# Fitting a nanobody to a hemerythrin-like protein

The surface this nanobody covers is made of two helical stretches and the short loop between them, with leucines, alanines and a phenylalanine lying among polar and charged residues. It belongs to a hemerythrin-like domain-containing protein from Azospirillum thermophilum.

Target sequence: MDDKCGVSELDGEHRELLTLHNDLVHALLGRASLDLERAFLDTVHHSAALHFRTEGRLIRRTAYARAGEHLADHRRFLAGVLRLRAQATDGPSLCDAALMLRCWLVEHFQEDRDLLDWLRRQARDCL

Starting nanobody: QVQLQESGGGLVQAGGSLRLSCAASGSISGNNMMTWYRQAPGKQREWVATMTISGRKLYASSVEGRFTLSRDNAKNTVYLQMNSLKPEDTAVYYCNLLQGRDQYWGQGTQVTVSS

Predicted complex (target, then binder):
């Protein structure tokens, strides 16, 4: 069921995004170099963009009723990460970026509950 | 604790290749990051590449496409394959292991790229 509708792929991408954020937090706690910490933010941006491309394809294929709002949230997320990256110039600003990014990831996963439920319903209806 | 031993440095012509190794021994957690840094004479230490806790590989823009990380988990060893070497890659390369709040450093291995 989940494999047919793309839910398993999205869950995997959510786990990857969370893993990236956890790696950033570990680097911050260990006082890794600023360049490495900033590279984590760049990697989060790229991985989120790929994840949102996956969601966009599934949204279009299934005509998800809340597509417009959901895609607008994607654009806000990506623009936000770019702003965090631009502001991340020292340890305190990188800590702030990591905290804000965690909040935004949690918010995105909560917003995705409706999309995931929608995709599961579409898979059941396709038989 | 943790000890790190770098090896594989040396003298090479521009355009050549070297493979660095960093072997870790001691009380190693399965949740660690292994990072290569480098320092040229008179310059600040520079981040080069990281194998993250999740196994993702990150590279500085100056080396991306030329340097490749790999890992042998059974030997707790990370490798840095350095191709298309340039004189500006000349530096002492240091291995770093981060686990929890602790960082460990090797003594470094010299890489010299002649023109």

Every structure and binding outcome here comes from computation, not measurement. Numbering runs sequentially along each chain, without an antibody scheme. Edits are always to the binder, and each design is compared with the current lead, initially the starting nanobody.

## 1. L98→Y/G100→E

Problem: In the binder's CDR3 loop, L98 rests against target G30, which G100 only grazes. Would L98→Y/G100→E be a step backward?

Solution: Yes, predicted binding worsens sharply, and no reliable pose emerges. The added bulk or charge may fit poorly beside the target's loop.

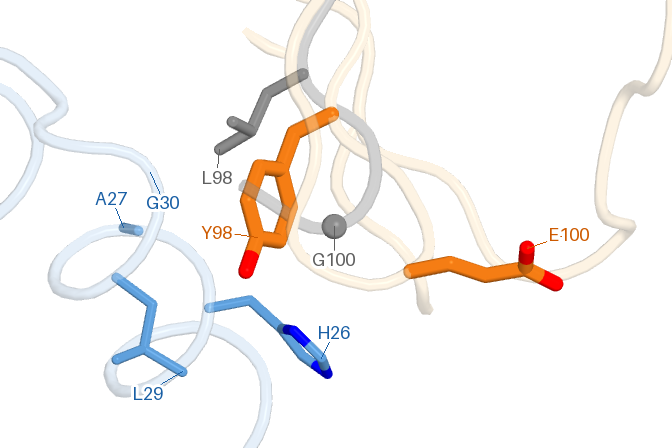
L98→Y/G100→E near target H26, A27, L29 and G30, with old side chains gray, new ones orange and target residues blue. Each close-up shows one of several predicted models, with close polar atoms joined by dashes; only those that persist from model to model count as bonds in the text.

## 2. L58→H

Problem: L58, in CDR2, lies against target F40 and T43. Would L58→H be expected to bind less well than the current lead?

Solution: Yes, predicted binding is much weaker. The binder can no longer be placed with confidence, suggesting that a polar ring is a poor substitute for leucine on this largely hydrophobic patch.

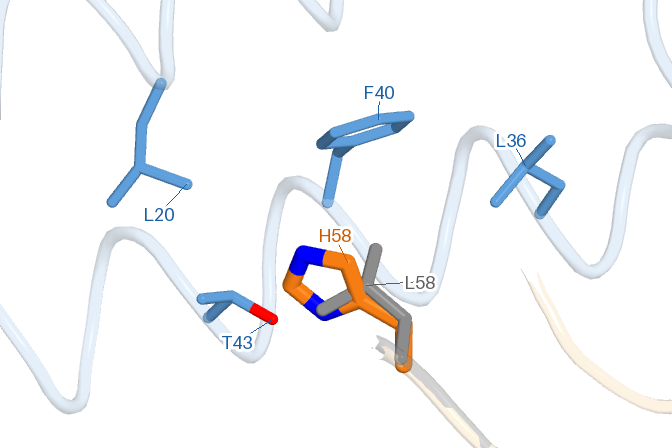
L58→H overlaid on the earlier pose, beside target L20, L36, F40 and T43.

## 3. M33→Q/R101→I

Problem: M33, in CDR1, nestles against target D23, A27 and F40, while CDR3's R101 brushes target L29. What is M33→Q/R101→I predicted to do to target engagement?

Solution: Engagement is predicted to be far weaker, with no dependable pose. Losing methionine's packing could matter, but so could replacing the arginine.

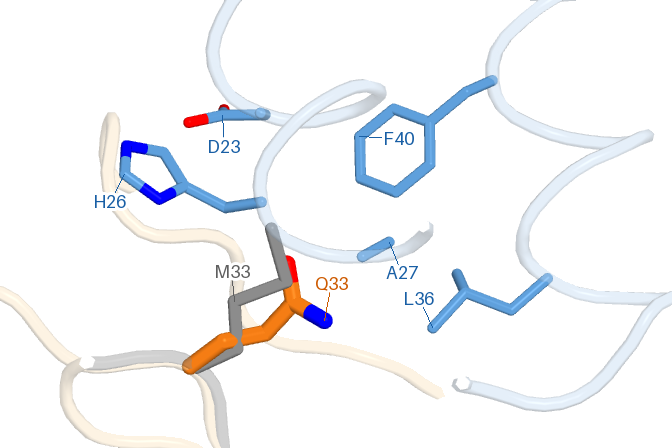
M33→Q overlaid on the earlier pose, near target D23, A27 and F40.

## 4. L58→E/G100→E

Problem: Binder L58 covers target F40 and T43, and G100 skims target G30. Is modelled binding preserved with L58→E/G100→E?

Solution: No, it is predicted to fall steeply, and the binder's placement becomes uncertain. Burying a carboxylate against phenylalanine is probably costly, though either glutamate could contribute.

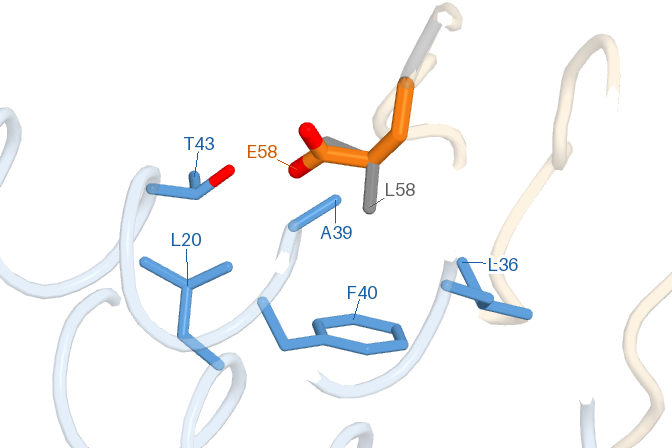
L58→E superimposed on the earlier pose, near target L36, F40 and T43.

## 5. R56→T/Q103→E

Problem: CDR2's R56 forms a salt bridge with target E16 and leans on target L20 and T43. CDR3's Q103 hydrogen-bonds to the target backbone at G30 and R31. Plainly, does R56→T/Q103→E help or harm?

Solution: It harms predicted binding badly, leaving no convincing pose. Threonine cannot form the salt bridge, and glutamate lacks glutamine's hydrogen-bond donor, so either loss might be responsible.

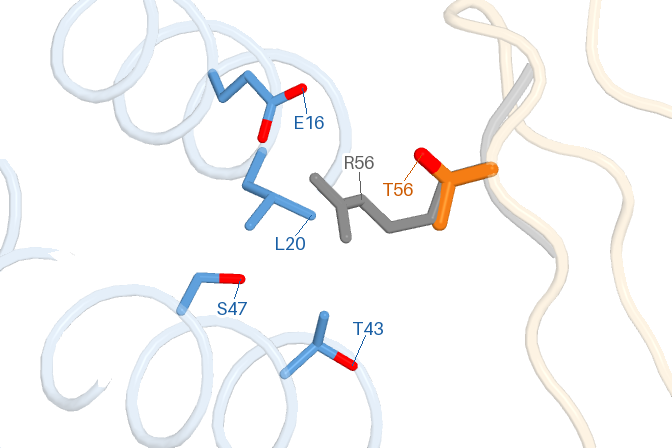
R56→T overlaid on the earlier pose, with target E16, L20, T43 and S47.

## 6. L58→S/G100→R

Problem: Binder L58 sits on target F40 and T43, while G100 hardly reaches target G30. Is L58→S/G100→R expected to increase affinity?

Solution: No, a large decrease is expected, and the complex is left undefined. Serine is probably too small and polar to replace leucine, although arginine may share the blame.

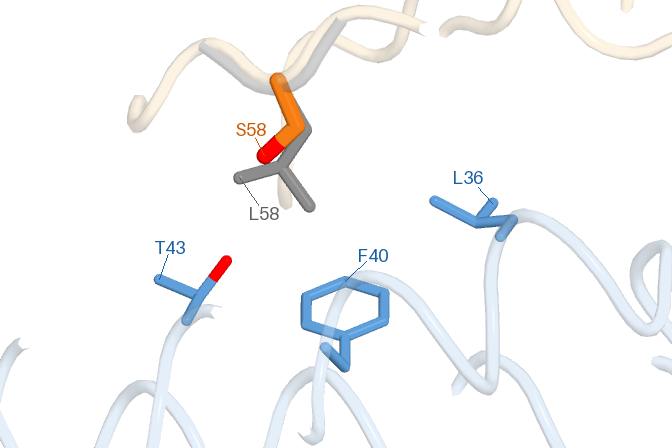
L58→S placed on the earlier pose, beside target L36, F40 and T43.

## 7. M33→Q/I53→P/G100→R

Problem: Binder M33 contacts target D23, A27 and F40, CDR2's I53 meets target H26, and G100 grazes target G30. Would M33→Q/I53→P/G100→R set the binder back?

Solution: Yes, modelled binding is far worse, with no trustworthy pose. M33→Q and G100→R each appear in an earlier losing design, but none of the three edits is isolated.

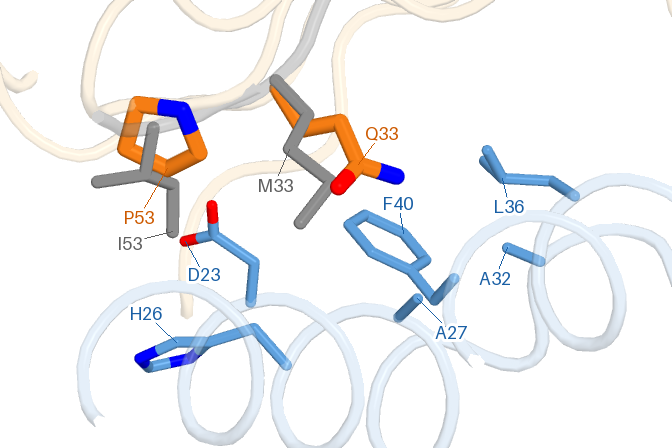
M33→Q/I53→P overlaid on the earlier pose, near target D23, H26, A27 and F40.

## 8. T50→R/L98→V/G100→N

Problem: CDR2's T50 presses on target L36. Binder L98 and, faintly, G100 touch target G30. Is T50→R/L98→V/G100→N expected to hold the target less well?

Solution: Yes, a far weaker interaction is predicted, and no clear pose survives. A long, charged arginine may crowd the target's leucine, though the CDR3 edits could also hurt.

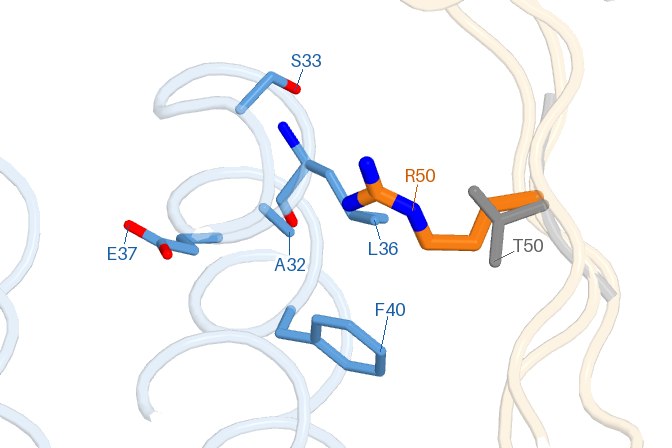
T50→R superimposed on the earlier pose, near target S33, L36, E37 and F40.

## 9. S54→N

Problem: CDR2's S54 touches target T19 and hydrogen-bonds to target D23. What is the predicted consequence of S54→N for engagement?

Solution: Stronger engagement is predicted, making this the current lead. N54 itself only brushes target T19 and loses the hydrogen bond. Elsewhere, binder L58 gains contact with target A39, R101 settles on target L29, and G100 makes a backbone hydrogen bond with target H26. The benefit may come from this wider adjustment.

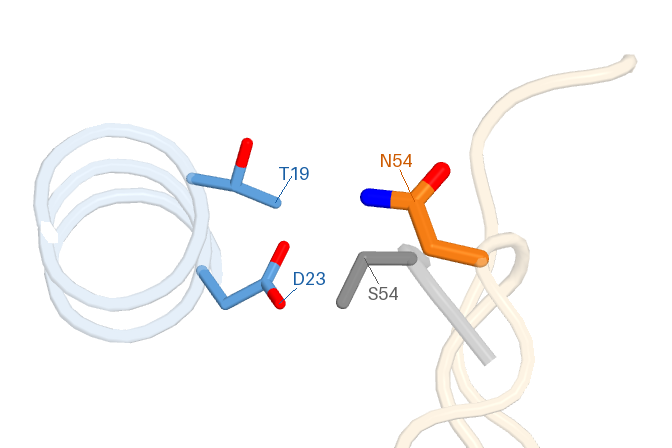
S54→N beside target T19 and D23.

## 10. L58→Y/G100→L

Problem: Binder L58 now rests on target A39 and F40, and G100 has its backbone bond with target H26. Does predicted binding hold up with L58→Y/G100→L?

Solution: No, computed binding is greatly reduced, and the pose is unreliable. Both replacements are larger, so crowding is plausible at either site.

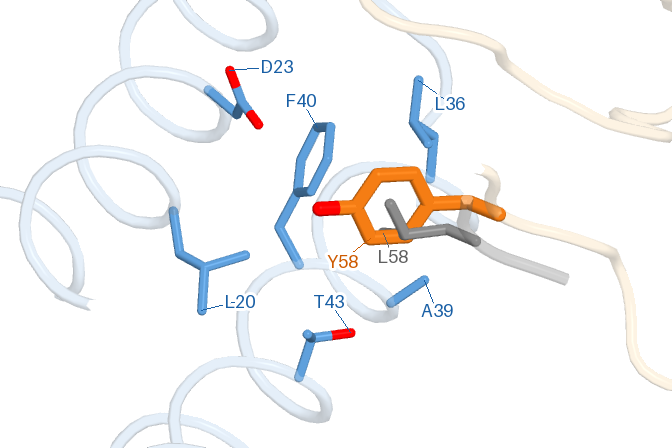
L58→Y among target L36, A39, F40 and T43.

## 11. I53→P/G100→A

Problem: In the current lead, I53 has no lasting target contact, while G100 makes a backbone bond with target H26. Put simply, does I53→P/G100→A help or harm?

Solution: It helps predicted binding, and both edits join N54 in the current lead. P53 lightly touches target D23, and A100 only grazes target H26, so the contacts do not explain the gain. Both new residues restrict backbone motion, which might steady their loops.

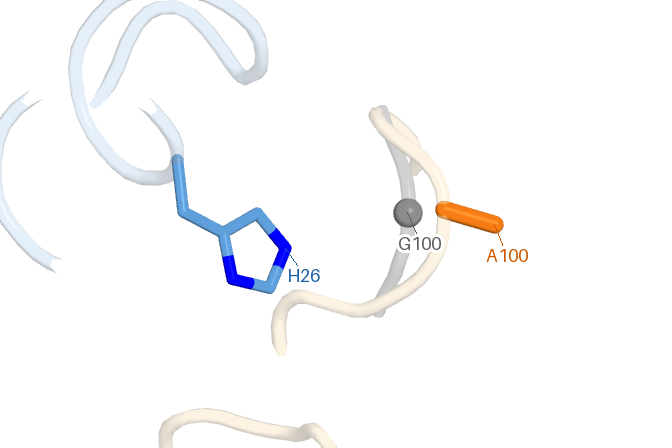
G100→A next to target H26.

## 12. T52→S

Problem: CDR2's T52 fits against target D23 and F40. Should T52→S be expected to raise affinity?

Solution: No, a steep drop is expected. S52 holds no consistent contact, the pose shifts, and binder R56 loses both its salt bridge to target E16 and its contact with target T43. Serine lacks only a methyl group, which apparently helps seat CDR2.

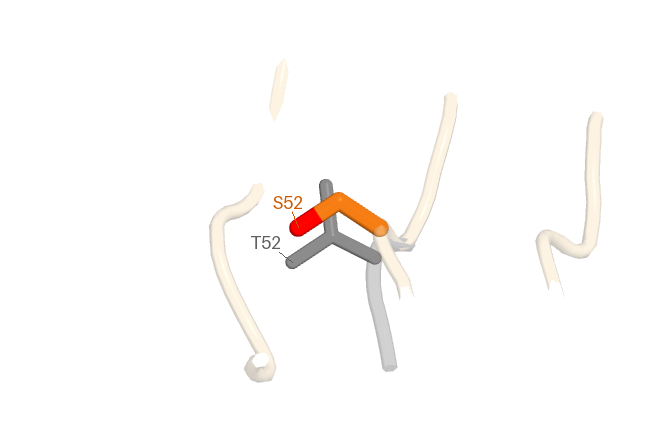
T52→S with the old binder laid onto the new pose and no target residue close enough to draw.

## 13. Q103→H

Problem: Binder Q103 hydrogen-bonds to the backbone of target G30 and R31. Would Q103→H be a step backward?

Solution: Yes, predicted binding worsens greatly, and the binder finds no convincing position. In this setting, a rigid ring may be unable to reproduce the bonds of the flexible glutamine.

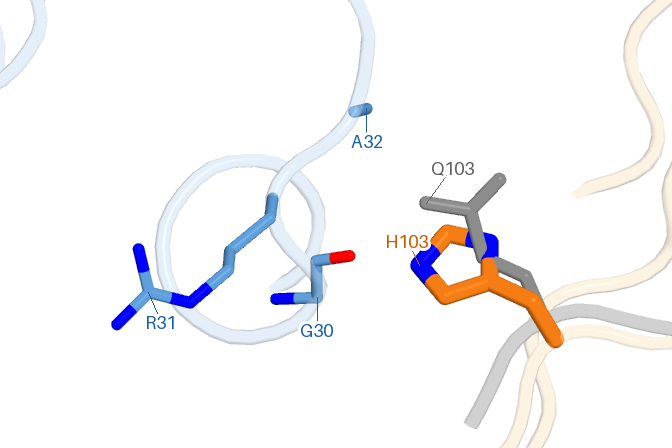
Q103→H overlaid on the earlier pose, beside target G30, R31 and A32.

## 14. M33→E/N54→S/Q103→H

Problem: Binder M33 lies against target D23, H26 and F40. N54 skims target E16, T19 and D23, and Q103 bonds to the target backbone at G30 and R31. Would M33→E/N54→S/Q103→H be expected to bind less well?

Solution: No, better binding is predicted, and this becomes the current lead. The restored S54 makes backbone and side-chain hydrogen bonds with target D23, and H103 bonds to the backbone of target G30. E33 only brushes its surroundings, including target D23 and F40.

Binder T52 gains a hydrogen bond to target D23, P53 closes against that same residue, and N31 adds a backbone bond with target H26, although R56 leaves target T43. This network may explain why histidine, harmful alone, is now accommodated, but no single edit can take the credit.

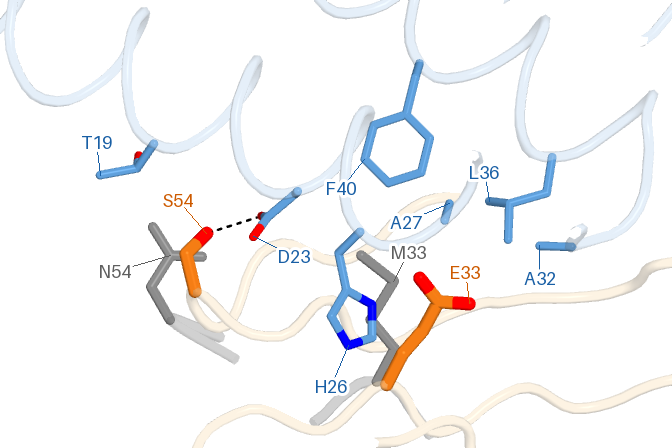
M33→E/N54→S near target T19, D23, H26 and F40.

## 15. S54→Y

Problem: Binder S54 holds target D23 through backbone and side-chain hydrogen bonds. What would you predict for engagement after S54→Y?

Solution: Much weaker engagement is predicted. Y54 lies against target T19 and D23 and keeps the backbone bond, but the side-chain bond goes, as does binder P53's packing against target D23. Since asparagine is tolerated without that bond, tyrosine's bulk is the likelier problem.

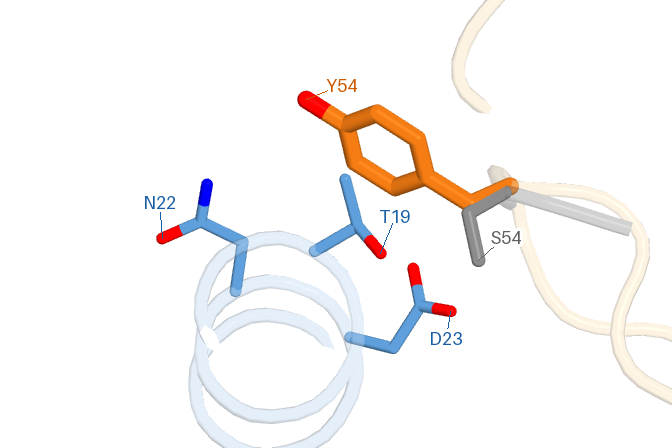
S54→Y beside target T19, N22 and D23.

## 16. G30→S

Problem: The binder's own G30, in CDR1, makes no persistent target contact. Is computed binding preserved with G30→S?

Solution: Yes, predicted binding is essentially preserved, and the current lead stays. Serine also forms no steady contact, which probably explains the tolerance.

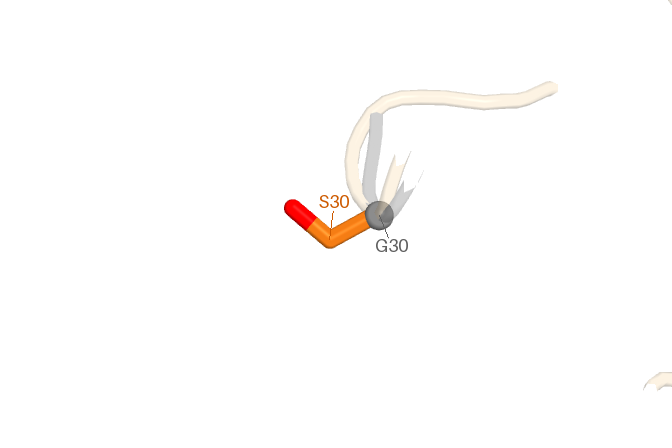
Binder G30→S, with no target residue near enough to draw.

## 17. I28→V/G30→S

Problem: Neither I28 nor G30 in the binder's CDR1 consistently touches the target. Does I28→V/G30→S help or harm?

Solution: Neither, really: predicted binding is about the same, and the edits are not kept. Both new residues lack stable contacts, so these modest changes seem peripheral.

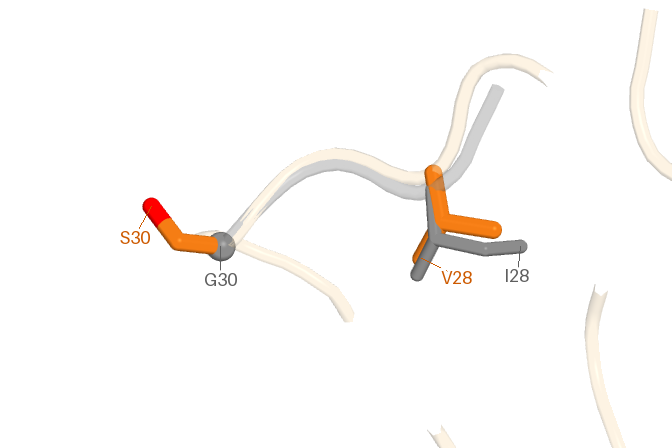
Binder I28→V/G30→S, with no target residue close enough to show.

## What this target wants

The best design overall is design 14, predicted to bind far better than the start. It carries M33→E/I53→P/G100→A/Q103→H, with position 54 back at serine.

Final nanobody: QVQLQESGGGLVQAGGSLRLSCAASGSISGNNEMTWYRQAPGKQREWVATMTPSGRKLYASSVEGRFTLSRDNAKNTVYLQMNSLKPEDTAVYYCNLLQARDHYWGQGTQVTVSS

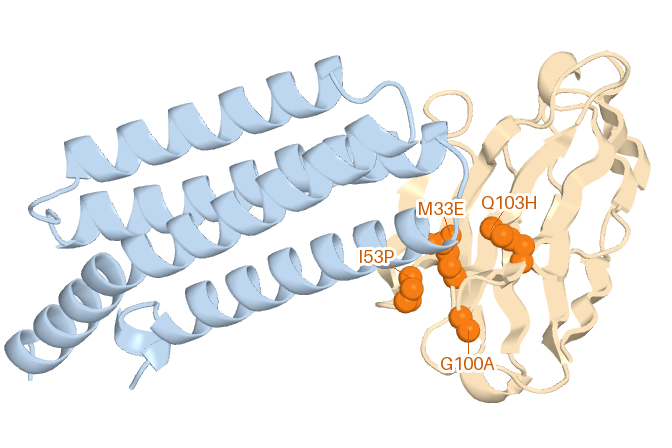
The final complex, with the target pale blue, the binder pale orange and side chains that differ from the start as orange spheres.

The predictions favor hydrophobic cover for target L36, A39 and F40, supplied by binder L58, T50, T52 and framework W47. Around target D23, they favor a compact CDR2: threonine at 52 for packing and hydrogen bonding, proline at 53, and a small polar residue at 54.

At the edges, binder R56 reaches target E16 and L20, N31 bonds with target H26, and framework Y37 meets target S33. In CDR3, L98 and R101 cover target H26, L29 and G30, position 100 stays small, and position 103 hydrogen-bonds to the target backbone. E33 and H103 are supported only in combination with S54.

The predictions argue against replacing binder L58 with polar, charged or bulkier residues, trimming T52, or putting a large ring at 54. Every design with something larger than alanine at 100 also fares poorly, though always alongside other edits.